User: What surface does this nanobody cover on its target, the DUF1542 domain-containing protein from Carnobacteriaceae bacterium zg-84?

Target: MKSNAKQDIDTAAEKAKEAIDNSDLPEDVKTKAKDAVEKAKEAAKQAIDNATTDADVNTEKKLVNKR

Starting nanobody: QVQLVESGGGLVQAGGSLRLSCAASGRTLDIAIVGWFRQAPGKEREIVGAIVLLLDITYYADSVRGRVTISRDYAQNTVYLQMNSLKPEDTAVYYCAAQTKDNIENPLYLSAYAYWGQGTQVTVSS

Predicted starting complex, target first:
């Protein structure tokens, strides 16, 4: 399940970056927004990895409905 | 700076439902991750779930999985916690919290969140 969850995270990050690229934002704003997406991707993957060693939290990776 | 205000708490019978709201104000475009936490009397504050807004990905604690859903309303800068099939052990003060884009860390760790709401009481009677 961990590899599937990380794959879903990668897919979500690519979708977010595509939306940024397709926007009317200035290029420097697009660059900063995509950097934030990459950092969020890393944090999301860390949550997956750490959930198996963190007794306080279990995590189910799931995309919330399209909004 | 970012301000968060929870609402929607109250008294509900076991088996019932509530929707909590986390309304954000201030520099809301800086918000990257929103977490929902709860603290029951005499217990440590614990995560309920989190949403990574840029990725639209949610995480849920095992104790609530299948019974809660986190969603967002982009237009209103609001994140929701829908709670169903409530049990007396869900009685707690519920908090929303945020991480901003300049300091994005693990969505599941309480220490990662810099901004907190004041909390809203949820009481589930048997």
């Amino acid at each position: 399940m961990k590899s599937n969850a990380k794959q879903d995270i990668d897919t979500a990050a690519e979708k977010a970056k595509e939306a940024i690229d397709n926007s009317d934002l200035p290029e420097d704003v697009k660059t900063k927004a995509k950097d934030a997406v990459e950092k969020a991707k890393e944090a999301a993957k860390q949550a997956i990895d750490n959930a198996t060693t963190d007794a306080d939290v279990n995590t189910e990776k799931k995309l919330v409905n399209k909004r | 700076q970012v301000q968060l205000v929870e609402s929607g708490g109250g008294l509900v019978q076991a088996g019932g439902s509530l929707r909590l709201s986390c309304a954000a104000s201030g520099r809301t475009l800086d918000i990257a991750i929103v977490g929902w936490f709860r603290q029951a009397p005499g217990k440590e504050r614990e995560i309920v779930g989190a949403i990574v807004l840029l990725l639209d990905i949610t995480y849920y604690a095992d104790s609530v999985r299948g019974r809660v859903t986190i969603s967002r309303d982009y237009a209103q800068n609001t994140v929701y916690l829908q709670m169903n099939s409530l049990k007396p052990e869900d009685t707690a003060v519920y908090y929303c919290a945020a991480q901003t884009k300049d300091n994005i860390e693990n969505p599941l760790y309480l220490s990662a969140y810099a901004y907190w709401g004041q909390g809203t009481q949820v009481t589930v009677s048997s």

Advisor: It covers a helical surface rich in alanine, whose tiny side chain lets a partner come close to the backbone. The nanobody reaches it with its CDR2 and CDR3 loops. All structures and binding changes here are computed by a model that scores predicted interfaces, and none is measured. Numbering is sequential along each chain and follows no antibody scheme. Each round builds on the best design so far, the parent sequence.

User: The first round makes L54E, L55Q and D56L in CDR2. What happens?

Advisor: The variant scores far below the parent sequence. Binder L54 and L55 originally cover target A36, V37, A40, A12 and A13 between them, while binder D56 only grazes the target. The variant has no reliable placement. Putting polar groups over that nonpolar patch may be costly, but the swaps cannot be judged separately.

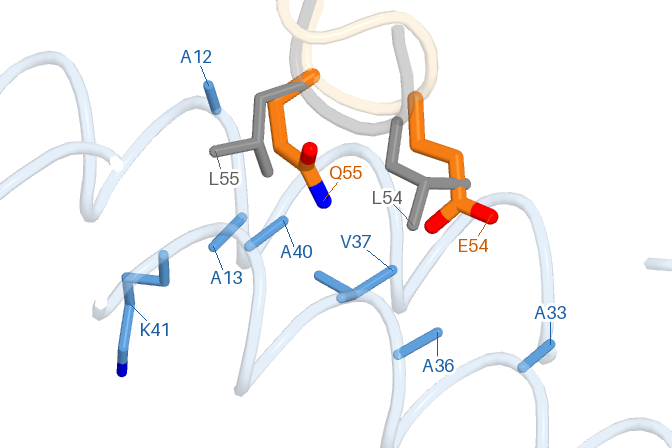
L55Q and L54E are overlaid on the earlier pose near target A12, A13, V37 and A40, with old side chains gray, new ones orange and target residues blue. Here and below, any dashes link polar atoms that lie close in one sampled model; only those that persist from model to model count as bonds in the text.

User: What about D56E with L108I?

Advisor: It is predicted to bind worse. In CDR3, L108 rests against target A47 and V57, and isoleucine would move its branch nearer the backbone. Glutamate lengthens a marginal CDR2 residue. The new contacts are uncertain, so the cause stays open.

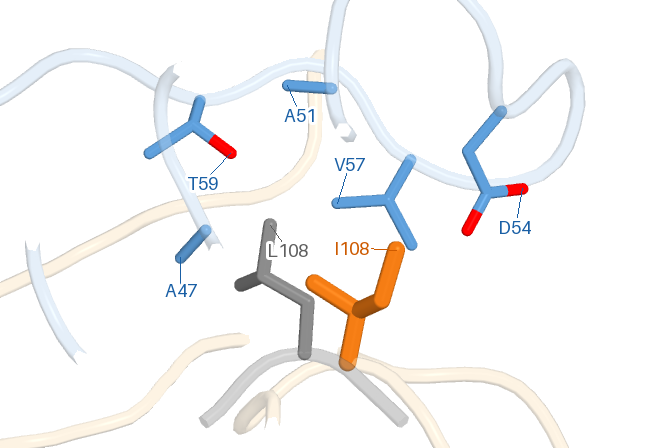
L108I is overlaid on the earlier pose near target A47, A51 and V57.

User: And I57Q with L108F?

Advisor: Predicted affinity is lower. Binder I57, in CDR2, lies against target I9 and A12, a hydrophobic pairing that glutamine may suit less well. Phenylalanine adds a ring where the leucine meets target A47 and V57. No dependable pose emerges to tell these effects apart.

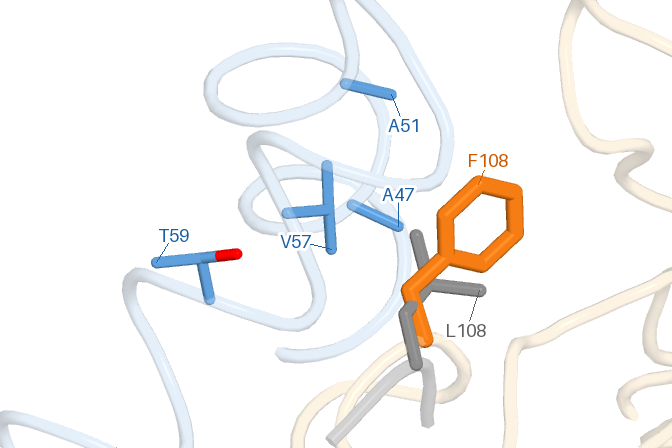
L108F appears with target A47, A51, V57 and T59.

User: How do I51T, N106S and L108I fare?

Advisor: They are far inferior by the score. Binder I51 in CDR2 only brushes target V64, whereas N106 and L108 in CDR3 both lean on target A47. Shortening one and reshaping the other could loosen that fit, though the model cannot place the variant with confidence.

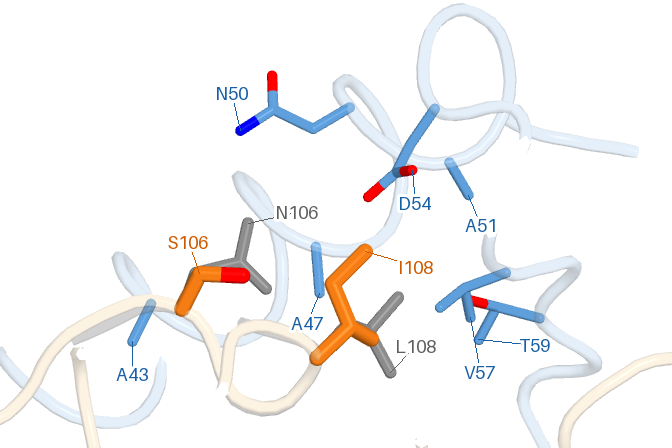
L108I and N106S are superposed on the earlier pose near target A47, N50 and V57.

User: What comes of L55I, I104Y and N106K?

Advisor: This variant is predicted to bind far worse. In the parent sequence, L55 meets target A12, A13 and A40, I104 in CDR3 meets target K39, and N106 meets target A47. The swaps shift a branch, add a ring and introduce a long charged chain. Any might disturb close packing, and the resulting geometry is unresolved.

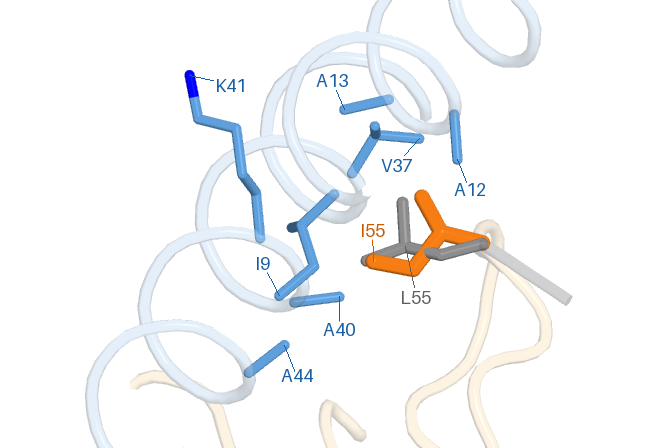
L55I is shown among target A12, A13, A40 and K41.

User: Suppose L55I comes with P107F and L108F instead?

Advisor: Predicted affinity is far lower. Binder P107 sits against target A43 and A47, next to the binder's L108, and proline may also hold CDR3 in shape. Adjacent phenylalanines could crowd that spot, but there is no trustworthy pose to check. L55I is also a suspect, being shared with the previous round.

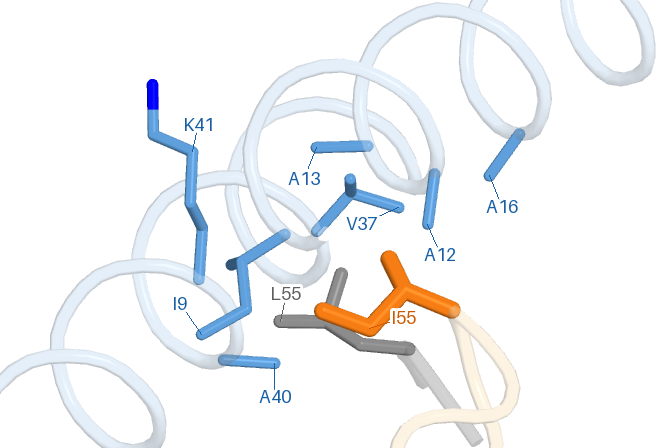
L55I is drawn beside target A12, A13, A16 and A40.

User: What do Y59I and L108V do?

Advisor: The pair scores above the parent sequence and is carried forward. Binder Y59, in CDR2, contacts target A44, A47 and I48 and hydrogen-bonds to the A44 backbone. Isoleucine gives up that bond and touches target A44 and V57, while V108 keeps the leucine's partners, target A47 and V57.

Elsewhere, the backbones of binder Y60 and D62 gain hydrogen bonds to the backbones of target N58 and D56, respectively, and binder D62 also bonds to target N58. The smaller side chains may let the chains draw closer, though neither swap can take the credit alone.

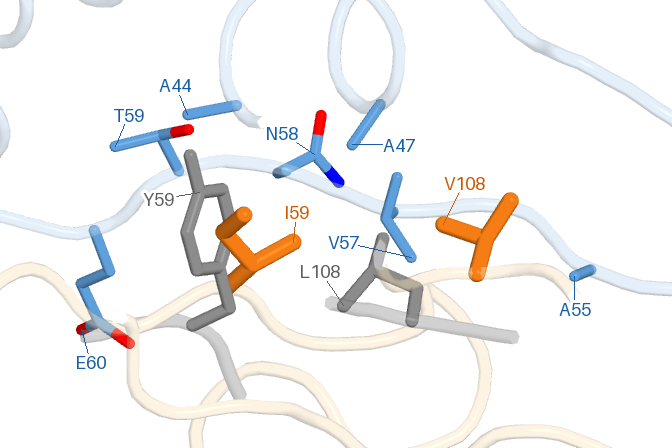
Y59I and L108V appear with target A44, A47, V57 and N58.

User: From there, what about I59L and I104Y?

Advisor: That design is inferior by the score. Binder L59 keeps target A44 but loses V57, and position 104 trades target A36 for A40 while keeping K39. The nanobody shifts, and its L54 comes away from target A40. Leucine and isoleucine are the same size, so any effect at 59 probably comes from shape.

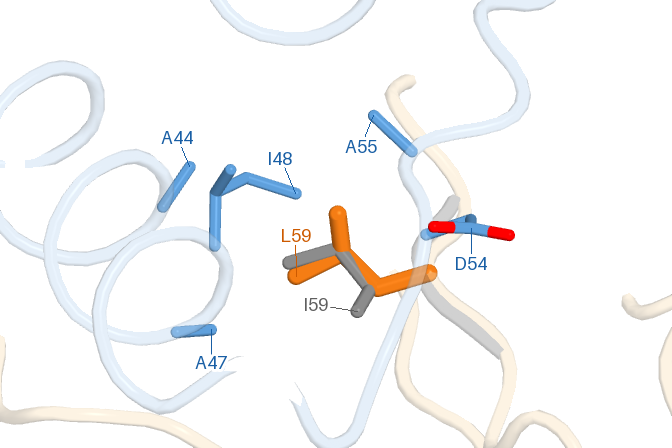
I59L is shown near target A44, A47 and I48, with the old binder laid onto the new pose.

User: How does a round with L54D, V108W and L110Q turn out?

Advisor: It is predicted to bind better, and all three swaps join the parent sequence. Binder W108 keeps target A47 and exchanges V57 for N50 and A51, a shallow stretch of helix that may suit a broad ring. Binder D54 gives up the leucine's contacts with target A36 and A40 and merely skims A16. Position 110 in CDR3 has no lasting contact before or after.

The pose moves as well. Binder K101 gains contact with target A36, and binder N106 hydrogen-bonds to the backbone of target A47. Binder I59 leaves target V57, and the backbone pairings of binder Y60 and D62 disappear. Tryptophan is a plausible contributor, but its effect is not isolated.

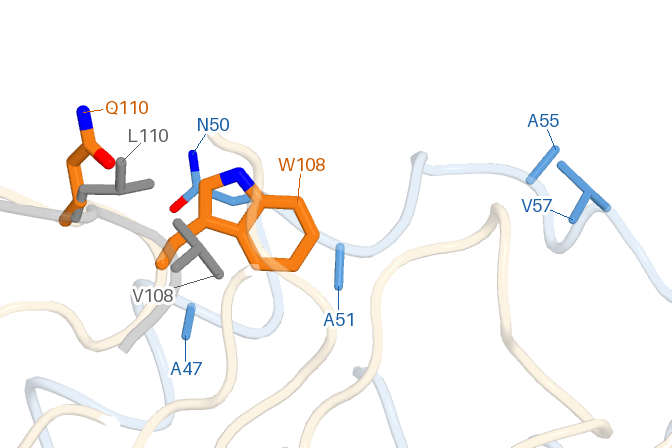
V108W and L110Q are displayed with target A47, N50 and A51.

User: What is the result of L55M with K101F?

Advisor: It scores below the parent sequence. Binder M55 touches the same target residues as leucine, A12, A13, A40 and K41, and F101 in CDR3 still meets target A36. Methionine is more flexible and phenylalanine removes a charge, but the contacts do not explain the drop.

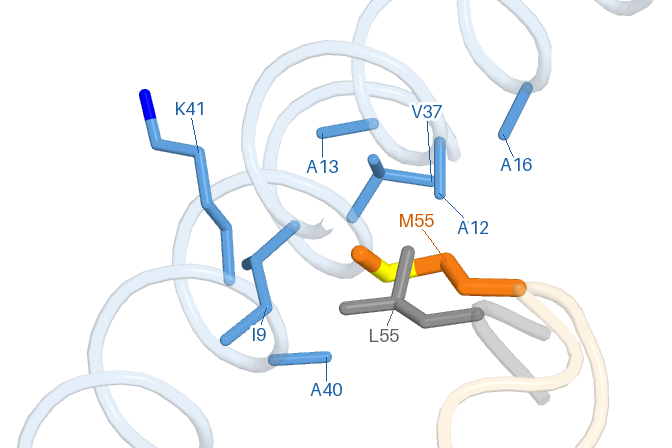
L55M sits among target A12, A13, A40 and K41.

User: And I59T with W108S?

Advisor: Predicted affinity is much lower. Binder I59 covers target A44 and A47, and binder W108 covers A47, N50 and A51 along the same helix. Small hydroxyl-bearing residues offer less nonpolar surface, which probably weakens that packing, although where the variant sits is unclear.

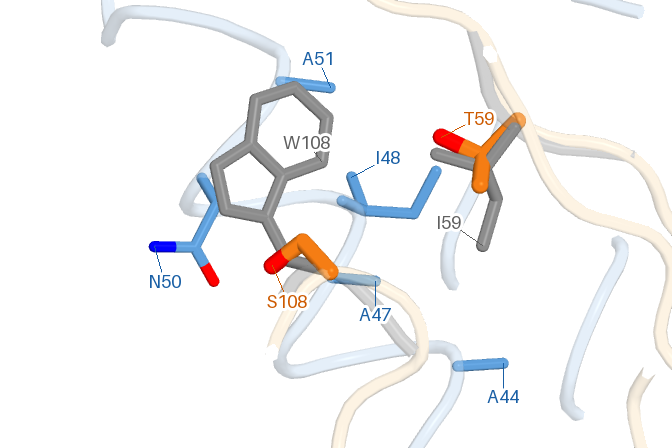
W108S and I59T are overlaid on the earlier pose near target A44, A47, N50 and A51.

User: What happens with L55I and I104K?

Advisor: The pair is far inferior by the score. Binder I104 spans target A36, K39 and A40, so lysine would bring a positive charge near target K39. At binder 55, isoleucine's branch may fit poorly among target A12, A13, A40 and K41. Both ideas are inferences, since no convincing pose is found.

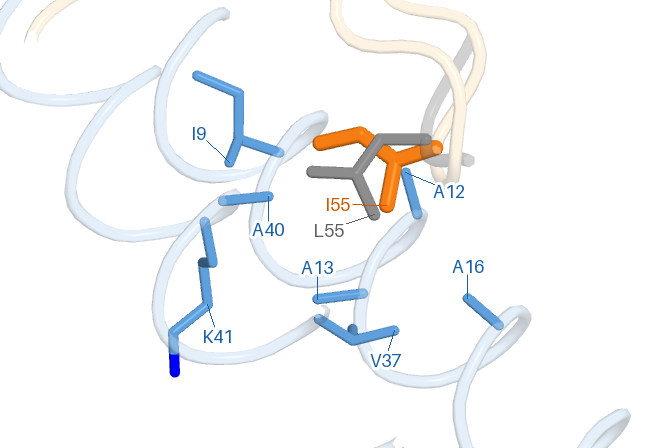
L55I is superposed on the earlier pose beside target A12, A13, A40 and K41.

User: How about L55H, E105R and N106G?

Advisor: Together they score far below the parent sequence. There, N106 lies against target Q46 and A47 and hydrogen-bonds to target N50 and the A47 backbone. Glycine removes that side chain. Histidine brings a polar ring to L55's alanine patch, and arginine reverses the charge of a CDR3 residue that hardly reaches target A43. The new contacts cannot be assigned reliably.

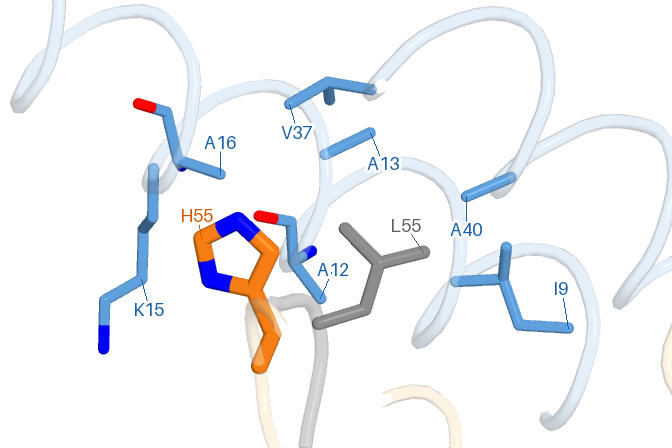
L55H is overlaid on the earlier pose near target A12, A13, A16 and A40.

User: What do I57P and N106D give?

Advisor: The variant is predicted to bind much worse. Proline may distort CDR2 where I57 meets target I9 and A12. Aspartate resembles asparagine in shape, but its side chain cannot donate a hydrogen bond to a backbone carbonyl such as that of target A47. With the pose unsettled, either could be responsible.

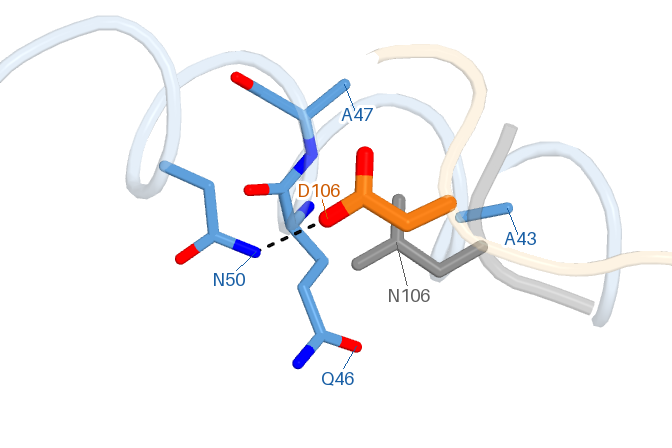
N106D appears with target A43, Q46, A47 and N50.

User: What about L55W, I57Y and W108Y?

Advisor: Predicted affinity is far lower. Binder L55 and I57 both lie against target A12, where large rings may not fit, and tyrosine offers less surface than W108 to target A47, N50 and A51. The model finds no firm placement to support either explanation.

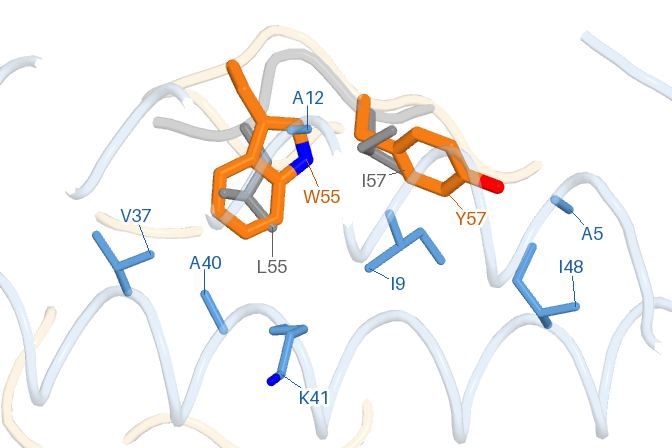
L55W and I57Y are superposed on the earlier pose near target I9, A12, A40 and K41.

User: And I59Y, N106G and Y109H?

Advisor: This combination is far inferior by the score. It restores the bulky tyrosine where binder I59 meets target A44 and A47. It also replaces N106 and Y109, the CDR3 residues that hydrogen-bond to target N50. Disrupting that polar anchor is a reasonable guess, but the variant's own contacts are uncertain.

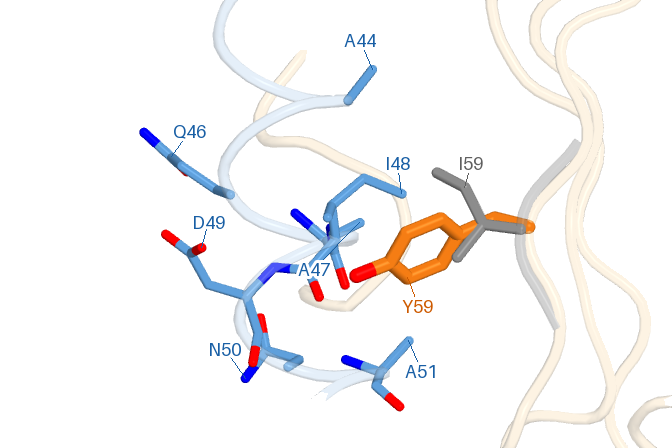
I59Y is overlaid on the earlier pose near target A44, A47 and I48.

User: Which design is best overall?

Advisor: The design from the ninth round scores far above the start, and its predicted interface is moderately confident. Relative to the starting nanobody, it carries L54D, Y59I, L108W and L110Q.

Final nanobody: QVQLVESGGGLVQAGGSLRLSCAASGRTLDIAIVGWFRQAPGKEREIVGAIVLDLDITIYADSVRGRVTISRDYAQNTVYLQMNSLKPEDTAVYYCAAQTKDNIENPWYQSAYAYWGQGTQVTVSS

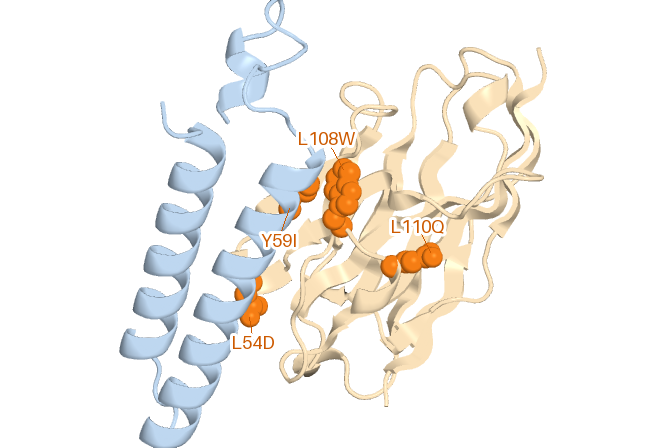
The whole final complex shows the target in pale blue and the binder in pale orange, with side chains that differ from the start as orange spheres.

User: What does this target want from a binder?

Advisor: The predictions favor closely fitting nonpolar side chains over its alanines, with hydrogen bonds around target N50. In CDR2, that means leucine at 55 against target A12, A13, A40 and K41, isoleucine at 57 against I9 and A12, and isoleucine at 59 against A44 and A47.

In CDR3, they favor K101 and I104 near target A36, proline at 107 over target A43 and A47, and tryptophan at 108 across target A47, N50 and A51. Binder N106 and Y109 supply the hydrogen bonds. Binder position 54 need not stay hydrophobic, at least alongside W108 and Q110.

Every round combines swaps, so warnings about single positions are tentative. Still, the predictions disfavor replacing binder L55, even with isoleucine, removing the amide at 106, putting tyrosine or lysine at 104, trading I57 for glutamine, proline or tyrosine, and shrinking 59 and 108 to small polar residues.